# Stepwise replacements in an antibody Fv against a bacterial cysteine-rich CPCC domain-containing protein

Target, a cysteine-rich CPCC domain-containing protein: MYPCQCCGYLTLGENTRDTYEICDVCFWEDDVVQNYDPNFSGGANDPSLNDAKNNYIKYKVADKKNKKFVRNPYSHEIPKK

Starting Fv (H: heavy chain, L: light chain, each numbered sequentially; unprefixed residues are the target's): VH: EVKLLESGPGLVAPSESLSITCTISGFSFTDYAVSWIRQPPGKGLEWLGVIQLLGSTHFNSLFKSRLSITRDNSKSQVFLEMDSLQTDDTAMYYCAKKGRFLPIAYWGQGTSVTVSS VL: EIVMTQSPKFMSTSIGDRVNITCKATQNVSNRVTWYQQKPGQSPQALIFLASERITGVPARFTGSGSGTDFTLTINNVKSEDLADYFCLQFRGYPYTFGSGTKLEIK

Backbone model:
């Protein structure tokens, strides 16, 4: 399992990078362009990665309009030391 | 407005190769992934594969050995190559572009490919 | 590979009826299901994304429901223009897979 670039929880498959997988916890869509340029907005996600991280801290979702789709992380999705 | 147009050969002889060009205009917020789908006459939809913006690909395992998908971003074009065509490869071939939370959102009109001797 | 088992294959209905089309996934796909409509002679068009979200411009009589493995497209108050083939698509993981389709005819 790979960590979501937005929320950090282990919600992505091991080899799904650059495949537009959607994180179940924060609903960030894994966009290679936004991952490499974290200030780029308007890709697969309206907010940039940096804005989405701030949204997650404040609202527990990458983009507020997607709040109804998210869930709390499962215990196995929380990264260990 | 995003528009996609497929351009292919129409007729292909058995055992020959197929090349189809997808030309994309009116780029929108999600210009990153293009899928290829086919539909045999009177039948359902078959997902063939996808190419991402930077060129990585995923294929349907049934077709993987015969398919190549490439792109030229400077021309806004995606190319489908298929080898060793047989008569059951006769179908309408579509390209389709990703939208947000829609892996297959904007469809081309399709191009008909008939495989016959 | 995730198989989407779609039913019915064929449905004949009357104007004004309610129609249910189902897709069942062999694995949990969460809400990663799209429903498509394909009218005769046309390319498919998306109706519903993320299992239940209506695409802008799609009439309210089309609704999607379900999560996990069981999904339903419901057409309320069927109209003559609803004559089409309908397909579900899962996009939880590669390869993406379509249901086999449902041909809806109007009596």
């Amino acid at each position: 399992m790979y960590p979501c670039q937005c929320c950090g929880y282990l919600t992505l498959g091991e080899n799904t990078r650059d495949t537009y997988e959607i994180c179940d916890v924060c609903f960030w869509e894994d966009d290679v362009v936004q991952n490499y340029d974290p200030n780029f907005s308007g890709g697969a996600n309206d907010p940039s990665l940096n804005d989405a991280k701030n949204n997650y801290i404040k609202y527990k979702v990458a983009d507020k309009k997607n709040k109804k789709f998210v869930r709390n992380p499962y215990s196995h999705e929380i990264p260990k030391k | 407005e995003v528009k996609l147009l497929e351009s292919g050969p129409g007729l292909v002889a058995p055992s020959e190769s197929l090349s189809i060009t997808c030309t994309i205009s009116g780029f929108s917020f999600t210009d990153y992934a293009v899928s290829w789908i086919r539909q045999p006459p009177g039948k359902g939809l078959e997902w063939l594969g996808v190419i991402q913006l930077l060129g990585s690909t995923h294929f349907n395992s049934l077709f993987k050995s015969r398919l190549s998908i490439t792109r030229d971003n400077s021309k806004s074009q995606v190319f489908l190559e298929m080898d060793s065509l047989q008569t059951d490869d006769t179908a309408m071939y579509y390209c389709a572009k990703k939208g947000r939370f829609l892996p297959i959102a904007y469809w081309g009109q399709g191009t008909s490919v008939t495989v016959s001797s | 590979e995730i198989v989407m088992t779609q039913s019915p294959k064929f449905m004949s209905t009357s104007i004004g009826d309610r129609v249910n089309i189902t897709c069942k996934a062999t694995q949990n796909v969460s809400n990663r299901v799209t429903w498509y409509q394909q009218k005769p002679g046309q390319s498919p068009q998306a109706l519903i994304f993320l299992a239940s979200e209506r695409i802008t411009g799609v009439p309210a009589r089309f609704t999607g429901s379900g999560s996990g493995t069981d999904f339903t497209l419901t057409i309320n108050n069927v109209k003559s223009e609803d004559l089409a083939d309908y397909f579900c698509l899962q996009f939880r993981g590669y390869p993406y897979t379509f249901g086999s389709g449902t041909k809806l005819e109007i009596k």

None of these binders was made or assayed; all structures and binding effects are computed predictions.

## Step 1

H:S56V, H:H58Y and L:R32I together were predicted to diminish binding. L:Ile32 still lay against target Ile22, but lacked the arginine's hydrogen bond to that backbone and its salt bridge with Asp24. H:Tyr58 only grazed Thr19, where the histidine had packed, and H:Val56 made no lasting contact. New hydrogen bonds from L:Ser30 and L:Arg92 apparently did not compensate.

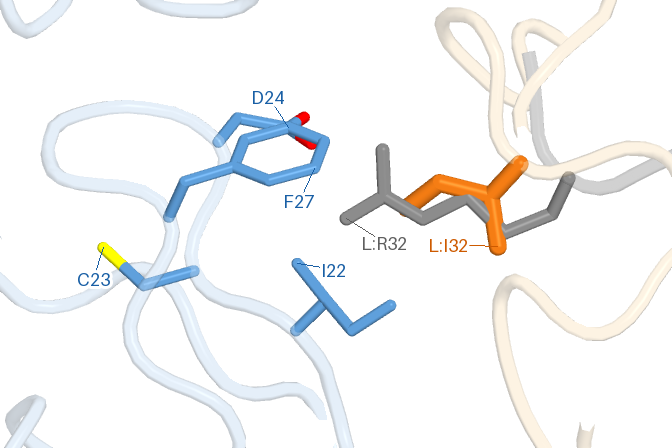
L:R32I near target Ile22 and Asp24, with the old side chain gray, the new one orange and target residues blue. Only one of the repeated predictions is pictured each time, with dashes for its possible hydrogen bonds; some don't hold up in repeat predictions, and the text doesn't count them.

## Step 2

H:F101W made the Fv less likely to bind, by the model. In CDR-H3, the phenylalanine had contacted Ile22, Phe27, Glu29 and Asn66, with a backbone hydrogen bond to Glu29. Tryptophan kept only Phe27 and Asn66, while neighboring H:Arg100 lost Gly43 and Ala44, suggesting that the larger ring displaced the loop.

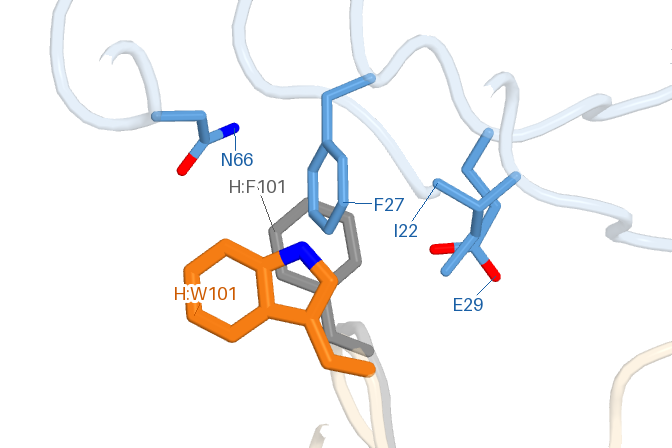
H:F101W with target Ile22, Phe27, Glu29 and Asn66.

## Step 3

H:F29I, L:S30G and L:E53Y brought a large predicted loss. The variant could not be placed reliably on the target. Of the original residues, only L:Glu53 had been firmly engaged, pairing with Lys68 and resting on Phe69, so removing its charge was a plausible but unproven cause.

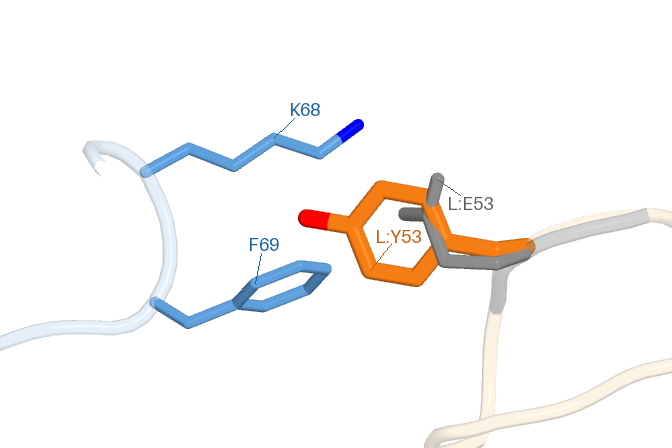
L:E53Y, laid onto the earlier pose, with target Lys68 and Phe69.

## Step 4

H:F101H, L:R32L and L:L50I were predicted to be damaging. H:His101 added a hydrogen bond to Glu29 but gave up Ile22 and Asn66. L:Leu32 kept only the arginine's packing on Ile22, again leaving Asp24 without that charged partner. L:Ile50 preserved the leucine's contacts with Phe27 and Phe69.

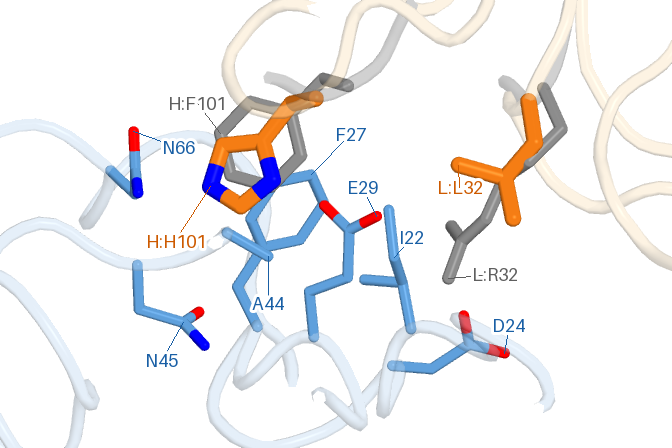
H:F101H and L:R32L with target Ile22, Asp24, Phe27 and Glu29.

## Step 5

L:Y96R was predicted to boost binding and entered the running best. The contacts did not explain why: this CDR-L3 tyrosine had merely brushed Thr19, and the arginine found no steady partner. Elsewhere, H:Asp31 came near the target's own Asp31, a pairing of like charges.

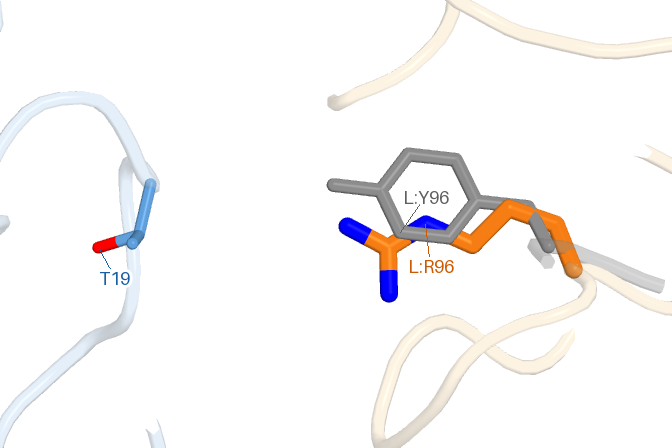
L:Y96R beside target Thr19.

## Step 6

H:F101Q, L:F91K and L:Y94T gave a predicted loss against the new running best. L:Lys91 reached Tyr20 and formed a salt bridge with Glu29, whereas the phenylalanine had hardly touched Ile22. However, H:Gln101 retained only the backbone bond to Glu29, possibly too little to replace the ring's packing. L:Thr94 lost the tyrosine's faint contact with Thr19.

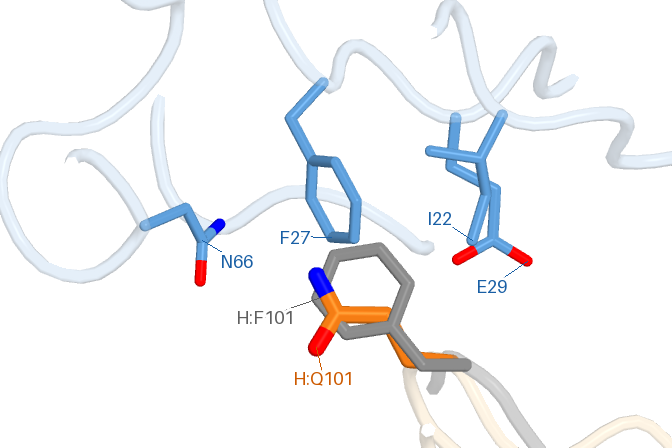
H:F101Q with target Ile22, Phe27, Glu29 and Asn66.

## Step 7

With H:L53I, L:F91K and L:Y94T, the Fv was less likely to bind, by the model. L:Lys91 again bonded to the Tyr20 backbone and paired with Glu29, and L:Thr94 stayed clear of the target. In CDR-H2, H:Ile53 was as peripheral as the leucine, while H:Gln52 stopped packing against Asp18.

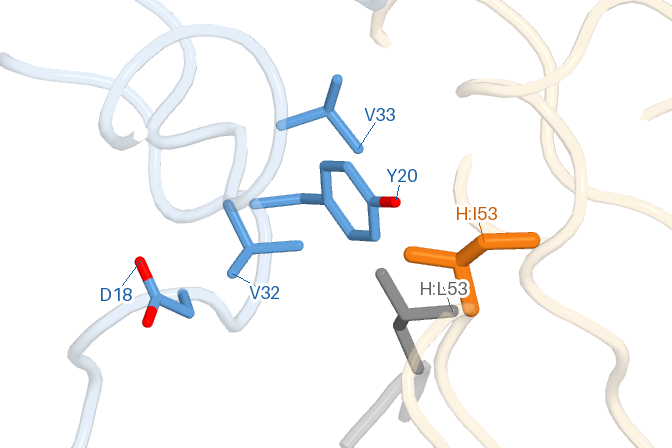
H:L53I with target Asp18, Tyr20, Val32 and Val33.

## Step 8

L:F91K alone was predicted to diminish binding. The lysine traded marginal contact with Ile22 for a salt bridge with Glu29, but H:Phe101 lost its backbone bond to that glutamate and H:Arg100 left Ala44. Glu29 already had a partner in H:Lys98, so a second may have added little while disturbing CDR-H3.

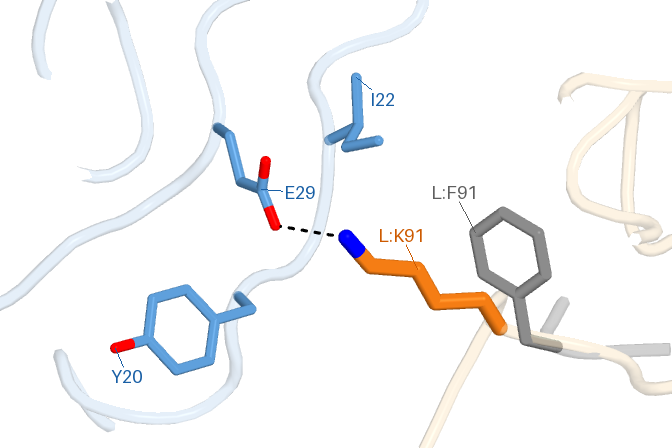
L:F91K with target Tyr20, Ile22 and Glu29.

## Step 9

L:F91K, L:Y94T and L:P95Q produced a predicted gain, and all three joined the running best. This time L:Lys91 hydrogen-bonded to the backbones of Thr19 and Tyr20 instead of pairing with Glu29. L:Thr94 packed on Thr19, and the two Asp31 residues separated. Neither proline nor glutamine at L:95 held a target contact, but removing the rigid proline may have let CDR-L3 settle differently; that replacement was never tried alone.

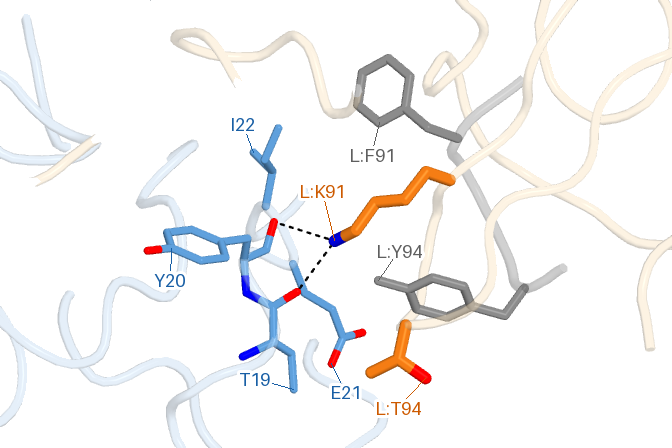
L:F91K and L:Y94T with target Thr19, Tyr20, Glu21 and Ile22.

## Step 10

L:L50S was predicted to be severely damaging. The CDR-L2 leucine had packed against both Phe27 and Phe69, whereas serine scarcely reached Phe27. The small polar side chain probably left this aromatic patch uncovered.

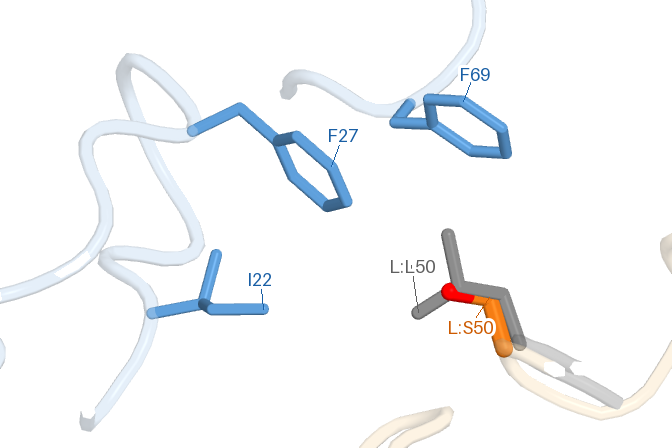
L:L50S with target Ile22, Phe27 and Phe69.

## Step 11

L:E53H, L:R92Y and L:T94Y left the Fv far less likely to bind, by the model. Two salt bridges disappeared, L:Glu53 with Lys68 and L:Arg92 with Asp24, and the pose moved. L:His53 stayed on Phe69, and L:Tyr94 added hydrogen bonds to Thr16 and Asp18, but these seemed a poor exchange for the charge pairs.

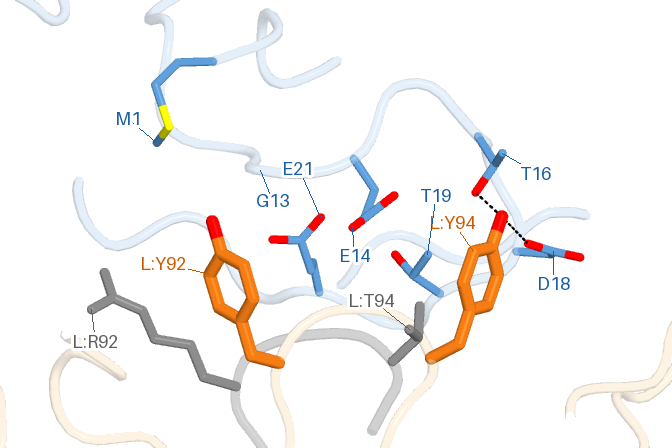
L:T94Y and L:R92Y with target Thr16, Asp18, Thr19 and Glu21.

## Step 12

H:F29L resulted in a predicted loss. In the running best, this CDR-H1 phenylalanine had come to rest against Val33 and Phe40; leucine held neither. H:Leu53 gained packing on Tyr20 and Val33, which apparently did not make up for the ring.

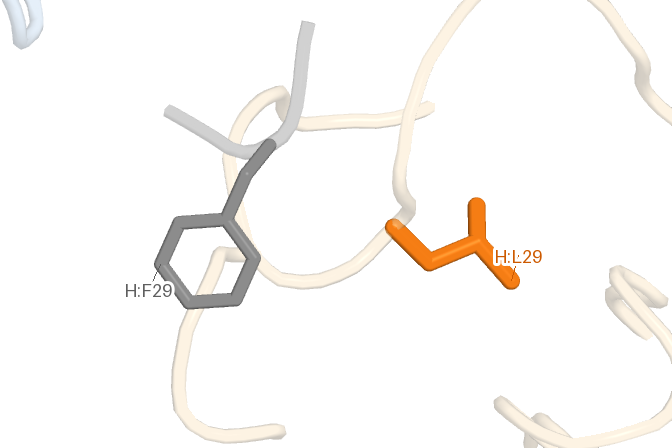
H:F29L, with the old binder laid onto the new pose and no target residue close enough to draw.

## Step 13

H:L53V, H:K98V and L:G93R were predicted to diminish binding sharply. H:Val53 packed on Val33 and L:Arg93 paired with Glu21, both firmer contacts than before. H:Val98, however, lost the lysine's packing on Tyr20 and its salt bridge with Glu29, probably a substantial cost. L:Lys91 also released the Thr19 backbone.

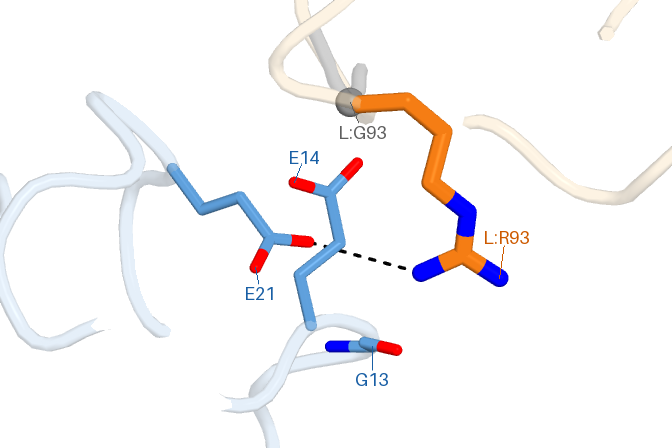
L:G93R with target Gly13, Glu14 and Glu21.

## Step 14

H:S56D, L:R32H and L:E53I were predicted to be highly damaging. No dependable pose emerged. The original residues had supplied a hydrogen bond to Asp18 and salt bridges with Asp24 and Lys68, respectively. An aspartate beside Asp18 could also have been repelled, although the individual effects could not be separated.

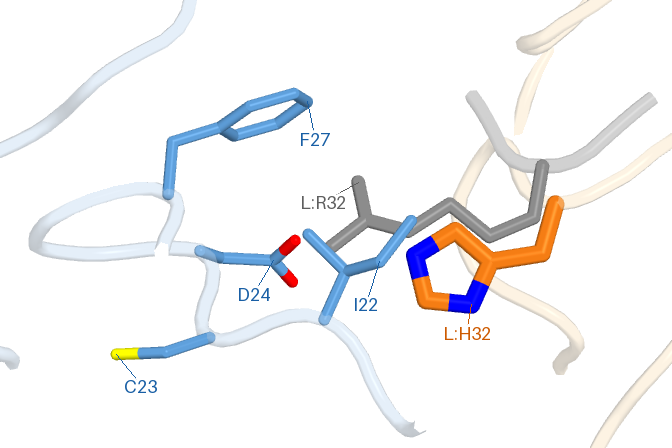
L:R32H with target Ile22, Cys23, Asp24 and Phe27.

## Step 15

H:H58R, L:R32S and L:G93S led to a large predicted loss. H:Arg58 formed salt bridges with Glu14 and Asp18, where the histidine had only skimmed Asp18. Yet L:Ser32 kept none of the arginine's contacts with Ile22 and Asp24, and L:Ser93 engaged nothing. L:Lys91 again left Thr19 and paired with Glu29. New charge pairs thus did not appear to offset the established contacts lost.

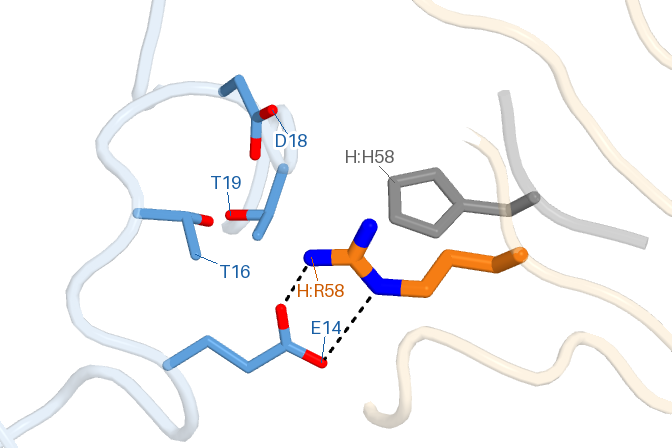
H:H58R with target Glu14, Thr16, Asp18 and Thr19.

## Step 16

H:S56V, H:G99E and L:G93T made binding much less likely, by the model. H:Val56 exchanged the serine's hydrogen bond to Asp18 for packing on Asp18 and Val32. H:Glu99 found no partner, and L:Thr93 only grazed Glu21. L:Lys91 lost both backbone bonds and H:Phe101 left Ile22, suggesting that replacing the glycines altered the CDR3 loops.

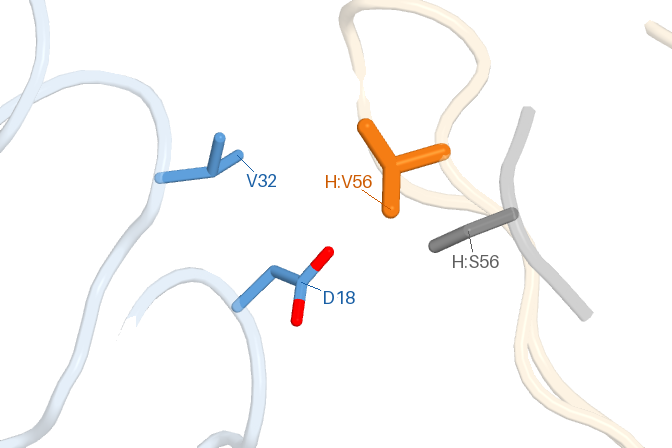
H:S56V with target Asp18 and Val32.

## Step 17

H:L53I, H:F101Q and L:R96Y were predicted to be advantageous and were carried forward. H:Gln101 gave up Phe27 and Asn66 but, unlike in step 6, kept Ile22 and hydrogen-bonded through its side chain as well as its backbone, engaging Glu29 and the Ala44 backbone. H:Arg100 moved its backbone-directed bond from Ala44 to Gly42 and packed on Asp46. H:Ile53 remained peripheral, and the restored L:Tyr96, like the arginine, had no steady contact. The polar network was a plausible source of the gain, though no replacement was isolated.

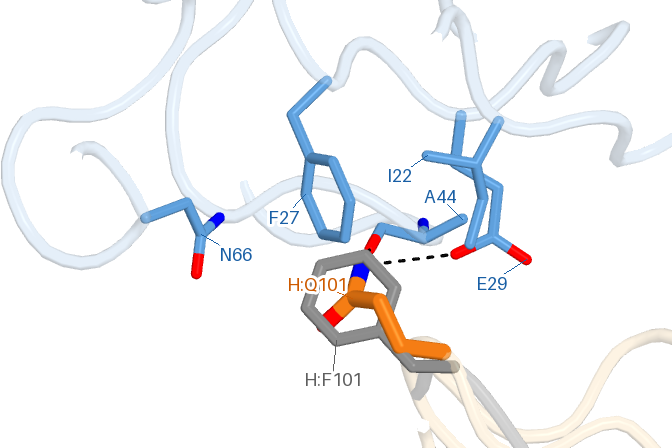
H:F101Q with target Ile22, Phe27, Glu29, Ala44 and Asn66.

## Final design and what the target favors

The step 17 design was the best overall and, by the model, far more likely to bind than the start. It carried H:L53I, H:F101Q, L:F91K, L:Y94T and L:P95Q.

Final sequence: VH: EVKLLESGPGLVAPSESLSITCTISGFSFTDYAVSWIRQPPGKGLEWLGVIQILGSTHFNSLFKSRLSITRDNSKSQVFLEMDSLQTDDTAMYYCAKKGRQLPIAYWGQGTSVTVSS VL: EIVMTQSPKFMSTSIGDRVNITCKATQNVSNRVTWYQQKPGQSPQALIFLASERITGVPARFTGSGSGTDFTLTINNVKSEDLADYFCLQKRGTQYTFGSGTKLEIK

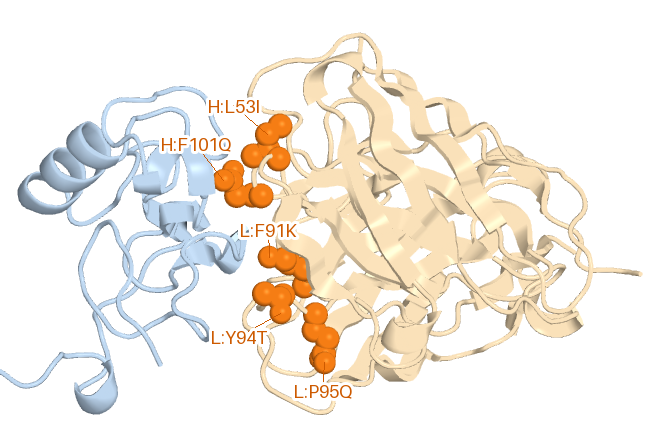
The final complex, with the target pale blue, the binder pale orange and side chains differing from the start as orange spheres.

The predictions favored matched charges: H:Lys98 for Glu29, H:Arg100 for Asp46, L:Arg32 and L:Arg92 for Asp24, and L:Glu53 for Lys68. Every variant that removed one fared worse, although always alongside other replacements, and H:Arg100 was never varied. Single replacements supported a sizable hydrophobic side chain at L:50, over Phe27 and Phe69, and phenylalanine at H:29, near Phe40.

Along target Asp18 to Tyr20, the favored arrangement combined hydrogen bonds from H:Gln52, H:Ser56 and L:Lys91 with packing by L:Thr94 and H:Ala33. Context mattered: lysine at L:91 featured in predicted gains only with L:Thr94 and L:Gln95, when it bound backbone rather than Glu29. Likewise, H:101 suited phenylalanine or, in the final setting, a hydrogen-bonding glutamine.

The predictions argued against tryptophan at H:101, serine at L:50, trading established salt bridges for new contacts and, less certainly, replacing the glycines at L:93 and H:99.